# Side-chain substitutions in a minibinder against the bacterial ferric uptake regulation protein

The target was the bacterial ferric uptake regulation protein, with the sequence: MKTTAAHPFVRLFGRYLRDQGFPMTQQRASVADVVFGSDEHLSVEEIEGCLRARGERIGKATIYRTLDLLVRSKLVDEHDFGEGFKRYEHRLSRQPVHEHLICLSCGKVTEFHSREIVRLEARVAREHGFRPSRHKLEIYGLCADCRQSGERLDDEGLTCPIETI

The starting design was a 76-residue helical minibinder: SRRERIREILREYLRQLRFYREVLDEILEEYKEEQRRRGSPNAERNIREFERAKERAWEFLVERFRERFEEEVERQ

In silico complex, binder last:
Amino acid sequence: MKTTAAHPFVRLFGRYLRDQGFPMTQQRASVADVVFGSDEHLSVEEIEGCLRARGERIGKATIYRTLDLLVRSKLVDEHDFGEGFKRYEHRLSRQPVHEHLICLSCGKVTEFHSREIVRLEARVAREHGFRPSRHKLEIYGLCADCRQSGERLDDEGLTCPIETI
Amino acid sequence: SRRERIREILREYLRQLRFYREVLDEILEEYKEEQRRRGSPNAERNIREFERAKERAWEFLVERFRERFEEEVERQ
């Protein structure tokens, strides 16, 4: 264990595991450390790659099992962006990011924040007499790289209202 | 009934969230003891950084639990 010993979520996860009757093994700690230390939505392949870059060879079965425990603990979120695999997110080092652009071709997820969208949503809620608690926003399409390589969407003939503005 | 199921879901989420709050407070105190026992020249700075991380962790947990609760309620 090393530079992330100050990160409270690795310690918190260990306590959750103990409470649930599971040991906090070094392998589980390493997987958790990668996820808690990232500001991005990570796939299992990306997590394995990060571990390998640290000199740790942890099998995918262990990674999957640890991620399942992390999701059950509610410390990590599991996302399915239609890529055929899942991504895992923890944003405890910075402010939460609620807005995502998702590439339907390659699965790239870009996080953003817009005060203007928040302001518009607040106005809409007020107009309907609604008291908002929070929001999520996902915009699906093609990232710049996929557009430049000639990829296109399967929804031929559909026009998104955002495109016409 | 749907209301009874929602109350049960809320109670479980609040129990887990309260557990995490208690554990975070315990973890901070343990960290303080470790830093001071070791006599690190950076002990007080490390403690302040850890306390800030704990506060952000708590804020994030509350938001995440609210989101998960709402999603589960919608499935009811």

The site comprised a helical stretch of the target from P8 to Q20, residues S73 to D77, and a loop from H90 to P96. The binder's first helix lay against target R11, L12, R15, Y16 and K74, while its second reached target F9, D77 and the loop. All structures and binding effects were computed from modelled interfaces, not measured. Each trial was built on, and compared with, the best design so far, termed the template.

## 1. Y20M and R64Q

Under Y20M and R64Q, predicted binding was far worse. Binder Y20 had rested against target L12, Y16 and L75 and hydrogen-bonded to the S73 backbone, while binder R64 had formed a salt bridge with target D77. Methionine lacks the hydroxyl and glutamine the charge, so either loss may have mattered. The variant could not be placed reliably.

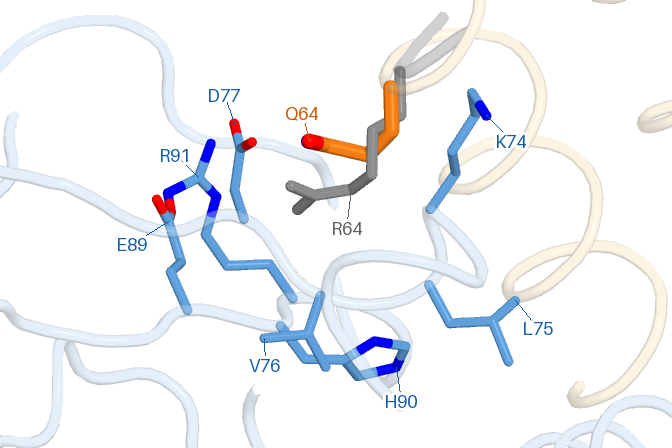
R64Q overlaid on the earlier pose near target K74 to D77, with the old side chain in gray, the new in orange and target residues in blue. Each close-up shows one of several predicted models, with close polar atoms joined by dashes; only those that persist from model to model count as bonds in the text.

## 2. Q16L and I27L

Against the target, the Q16L/I27L variant was predicted to outperform the template. Binder Q16 had hydrogen-bonded to target K74 and the S73 backbone. Leucine gave up these bonds but stayed against K74 and reached target Y16, suggesting a useful gain in nonpolar contact. Binder L27 touched target R11, as isoleucine had. Their contributions could not be separated, and both entered the template.

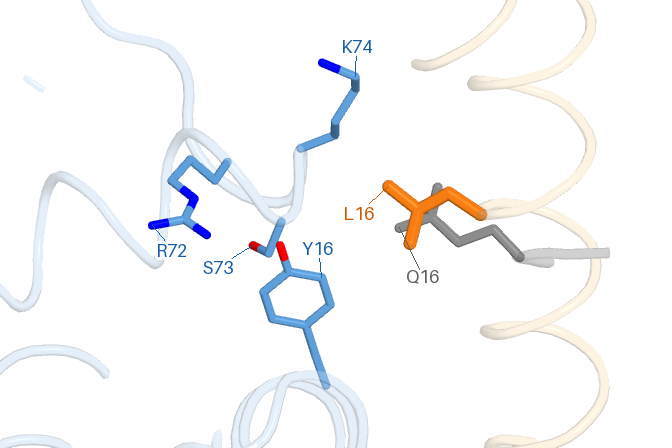
Q16L beside target Y16, R72, S73 and K74.

## 3. E12Q and R66W

Predicted binding under E12Q and R66W was severely impaired. Neither binder position had contacted the target consistently, and the new tryptophan only grazed target R126. Elsewhere, binder F19 lost contact with target R15, and binder R64 lost a hydrogen bond to the target V76 backbone. The damage may therefore have been indirect.

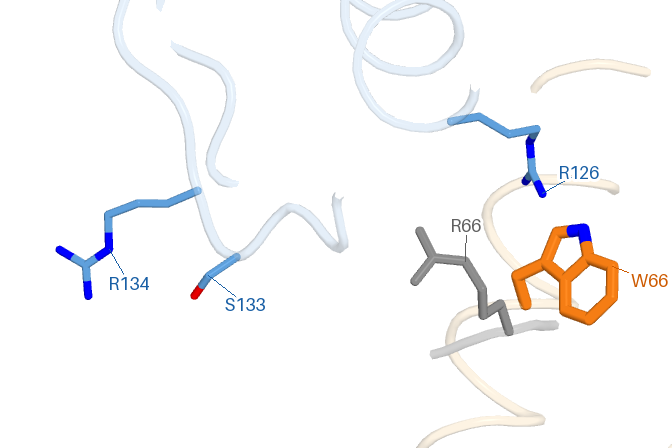
R66W with target R126, S133 and R134.

## 4. L16R and E26K

Under L16R and E26K, modelled binding was much worse, and no dependable binding mode emerged. Binder L16 had lain against target Y16 and K74, and binder E26 had paired with target R15. Both substitutions put positive charge beside a basic target residue, making repulsion a plausible cause.

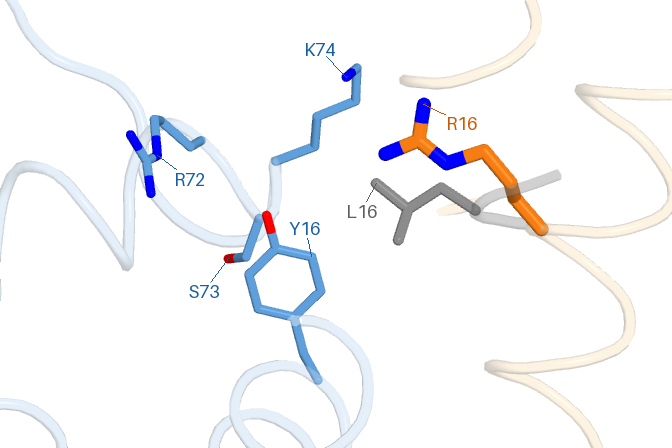
L16R near target Y16, S73 and K74.

## 5. Y20A and R64H

The Y20A/R64H variant was predicted to perform far worse than the template, and its position on the target was uncertain. Alanine removed the ring and hydroxyl of binder Y20. Histidine shortened binder R64, which in this template paired with target D77, hydrogen-bonded to the K74 and V76 backbone, and lay against L75, V76 and L92. This trial alone could not apportion the loss.

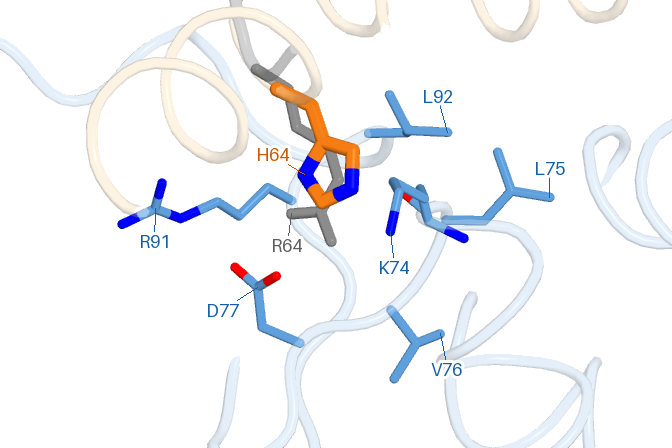
R64H overlaid on the earlier pose, with target K74 to D77, R91 and L92.

## 6. L16H and R68H

Computed binding under L16H and R68H was strongly impaired. At binder position 16, histidine left target Y16 and hydrogen-bonded to the R72 backbone. At position 68, it exchanged a salt bridge with target D77 for a hydrogen bond to R91. The binder shifted, and its R64 lost the bonds to the target K74 and V76 backbone. The new interactions apparently did not compensate.

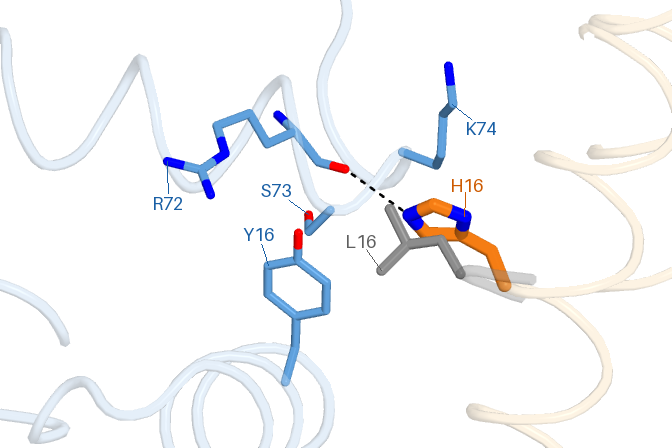
L16H beside target Y16, R72, S73 and K74.

## 7. E63L and R64H

Under E63L and R64H, predicted binding was essentially unaffected. Binder E63 had only brushed target H98, and leucine made no lasting contact. Binder H64 kept just the hydrogen bond to the target K74 backbone. The salt bridge from this position to target D77 thus seemed dispensable here, pointing to Y20A as the likelier cause of the loss in trial 5. The template was retained.

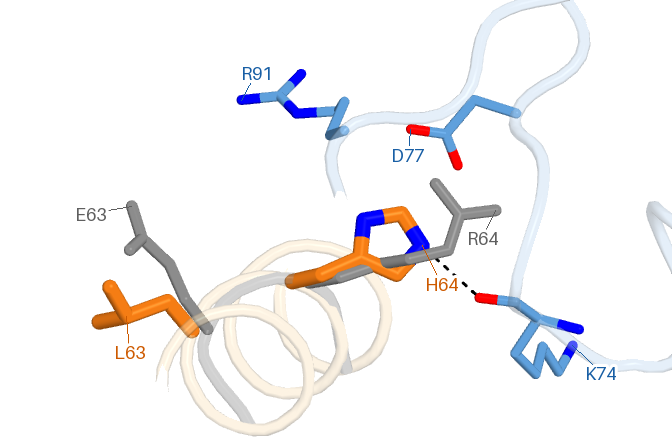
R64H and E63L near target K74, D77 and R91, with the old binder overlaid on the new pose.

## 8. V23I and F60N

The V23I/F60N variant performed on par with the template in the predictions. Binder I23 preserved valine's contacts with target L12 and R15. Binder N60 stayed against target L92, like phenylalanine, and added hydrogen bonds to the L92 and R94 backbone, as an amide can beside an exposed loop. Binder R56 gained a hydrogen bond to target Q95, while binder R64 lost its bond to target V76. Neither substitution was adopted in this trial.

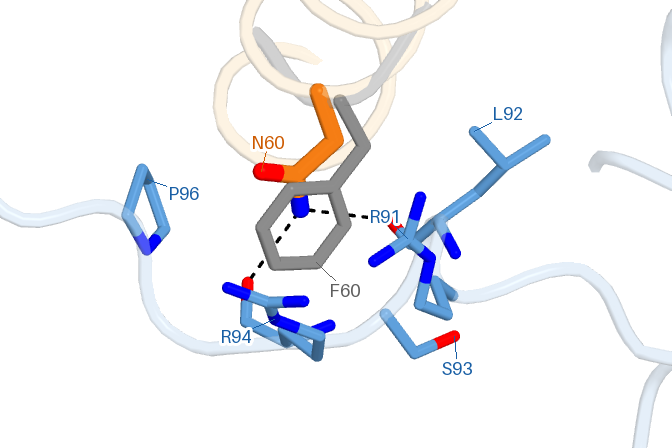
F60N beside target R91 to R94 and P96, with the old binder overlaid on the new pose.

## 9. Y20E and E63Q

Predicted binding under Y20E and E63Q was greatly impaired, with no reliable placement of the binder. Since binder E63 had been marginal and had tolerated replacement, Y20E was the stronger suspect. It substituted a carboxylate for the ring among target L12, Y16 and L75, where burying charge would probably be costly.

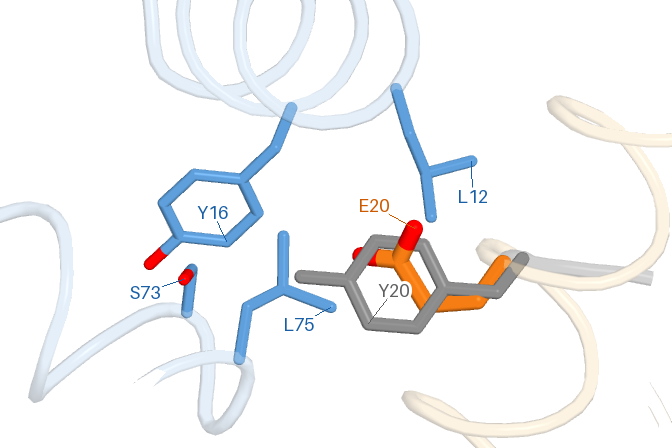
Y20E overlaid on the earlier pose among target L12, Y16, S73 and L75.

## 10. L61N and R64Q

Under L61N and R64Q, binding was expected to be far worse, and the modelled arrangement was unreliable. Asparagine introduced a polar group where binder L61 had met target L12, and glutamine removed the charge facing target D77. The earlier tolerance of histidine at position 64 cast suspicion on L61N, although R64Q had also accompanied the loss in trial 1.

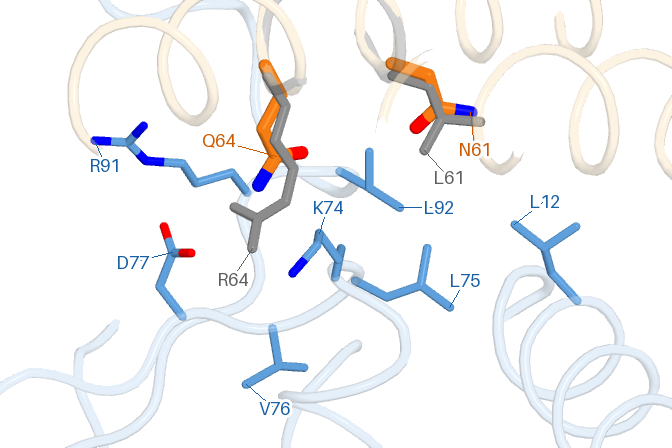
R64Q and L61N overlaid on the earlier pose near target L12, K74 to D77, R91 and L92.

## 11. R64I and E70W

The R64I/E70W variant was predicted to perform worse than the template. Binder I64 touched target R91 but made none of arginine's polar interactions. Binder E70 had no stable partner in this template, and tryptophan scarcely reached target S133. Unlike histidine, isoleucine cannot hydrogen-bond through its side chain to the target K74 backbone, which may explain the decline.

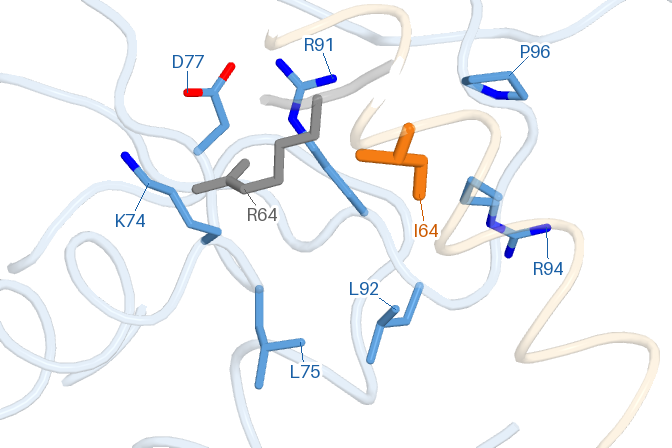
R64I with target K74, L75, D77, R91 and L92.

## 12. F60N and R68K

Modelled binding under F60N and R68K was improved. Binder N60 again hydrogen-bonded to the target L92 and R94 backbone, and binder K68 kept arginine's salt bridge with target D77. The pose shifted: binder R15 gained a salt bridge with target D19, while binder L16 left target K74 and binder R64 left target V76. Because F60N had brought no net gain alongside V23I, the benefit could not be assigned to it alone. F60N and R68K both joined the template.

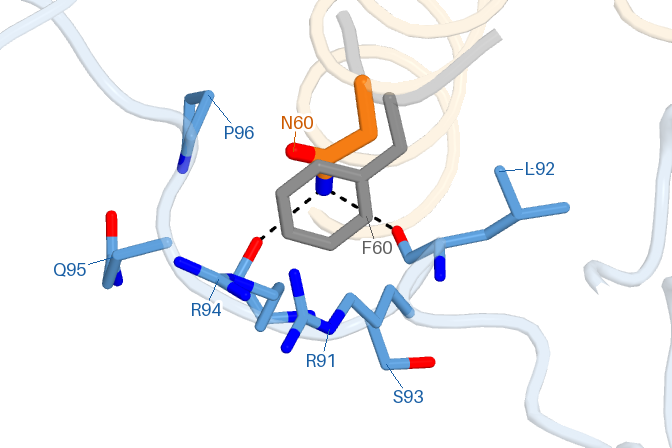
F60N beside the target loop from R91 to P96, with the old binder overlaid on the new pose.

## 13. Y31F and E59R

Under Y31F and E59R, predicted binding was much worse. Binder position 31 had no persistent target contact before or after, and binder position 59 lost only a glancing one with target R134. Binder L16, E63 and E70 even gained contacts with target K74, P96 and R134, respectively. The contacts did not explain the result.

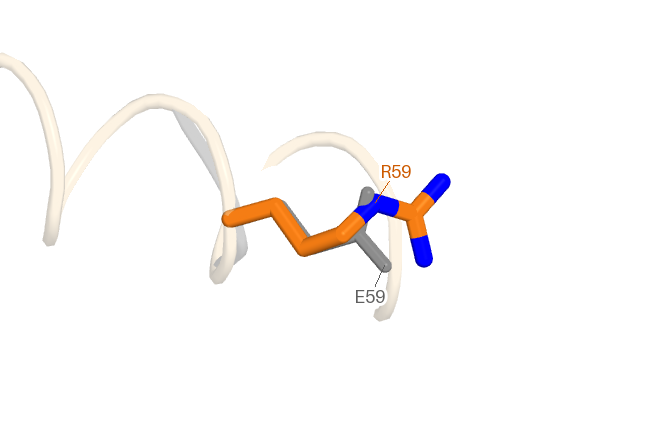
E59R with the old binder overlaid on the new pose and no target residue close enough to be drawn.

## 14. N42D and E59R

The N42D/E59R variant was computed to perform far worse than the template. Binder position 42, in a loop, made no regular target contact with either side chain, nor did R59, while binder L16 regained target K74. The recurrence of E59R suggested an unfavorable charge reversal near target R134, though the substitution was never tested alone.

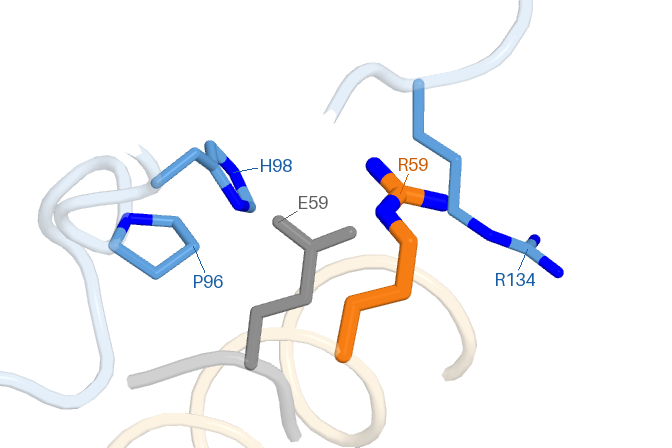
E59R with target P96, H98 and R134.

## 15. Y20M and R56S

Predicted binding under Y20M and R56S was heavily impaired. Binder M20 retained the contacts with target L12, Y16 and L75 but lost the hydrogen bond to the S73 backbone. Binder R56 had lain along target S93 and R94, whereas serine only skimmed Q95. Nonpolar contact alone may be insufficient at position 20, although the shortening at 56 could also have contributed.

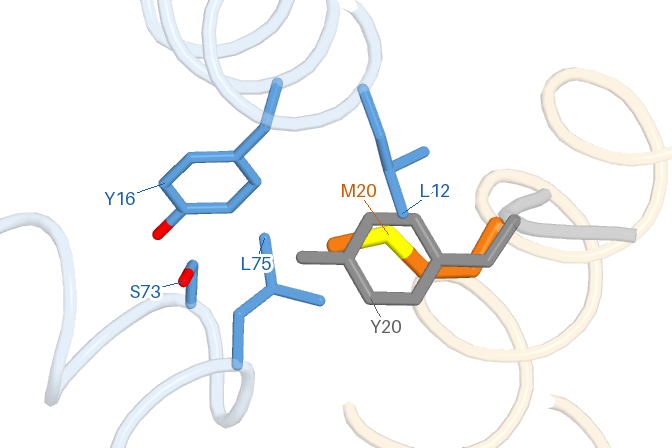
Y20M among target L12, Y16, S73 and L75.

## 16. V23L and F65Y

Under V23L and F65Y, modelled binding was far worse. Binder L23 still met target L12 and R15, and binder Y65 still met target K74. These unchanged partners left the loss unexplained, although leucine's different branching or the added hydroxyl may have fitted poorly.

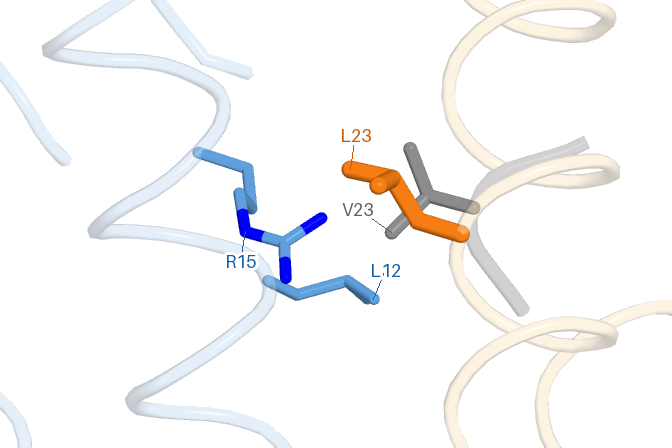
V23L against target L12 and R15.

## The final design and the requirements of the site

The best design came from trial 12 and carried Q16L, I27L, F60N and R68K. Its interface was modelled with confidence, and it was predicted to bind far better than the starting design.

Its sequence was: SRRERIREILREYLRLLRFYREVLDELLEEYKEEQRRRGSPNAERNIREFERAKERAWENLVERFREKFEEEVERQ

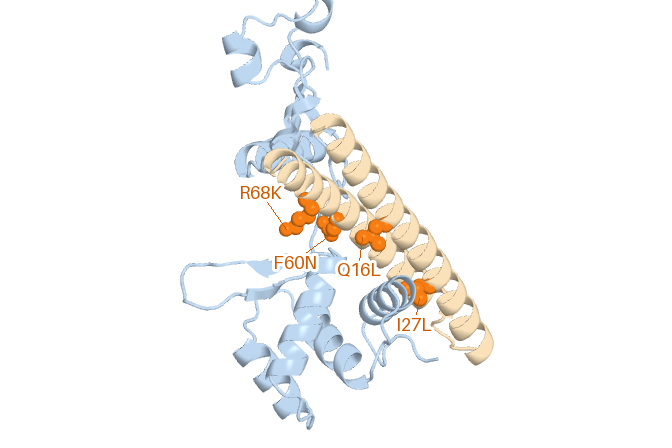
The final complex, with the target in pale blue, the binder in pale orange and side chains differing from the start as orange spheres.

The predictions favored a nonpolar core against target L12, Y16 and L75, centered on binder Y20. Every variant lacking that tyrosine, whose hydroxyl could reach the target S73 backbone, fared far worse, though each carried a second substitution. Binder L16, F19, V23 and L24 surrounded it, with L27 against target R11, L61 against target L92, and Y13 and F65 against target K74.

Around this core, the models favored complementary polar groups: binder E26 and E30 opposite target R15 and R11, binder R15 opposite target D19, and binder R64 and K68 opposite target D77. Position 64 appeared to need a hydrogen-bond donor, with histidine tolerated in one pairing but glutamine seen only in much poorer variants. Asparagine at binder position 60 suited the backbone of the target loop, alongside the long side chain of binder R56.

Subject to the pairing of substitutions, the predictions argued against positive charge at binder positions 16, 26 and 59, histidine at 16 and 68, a polar residue at 61, and tryptophan at the peripheral positions 66 and 70. Even the conservative V23L/F65Y pair was disfavored, so preserving contacts did not guarantee preserving predicted binding.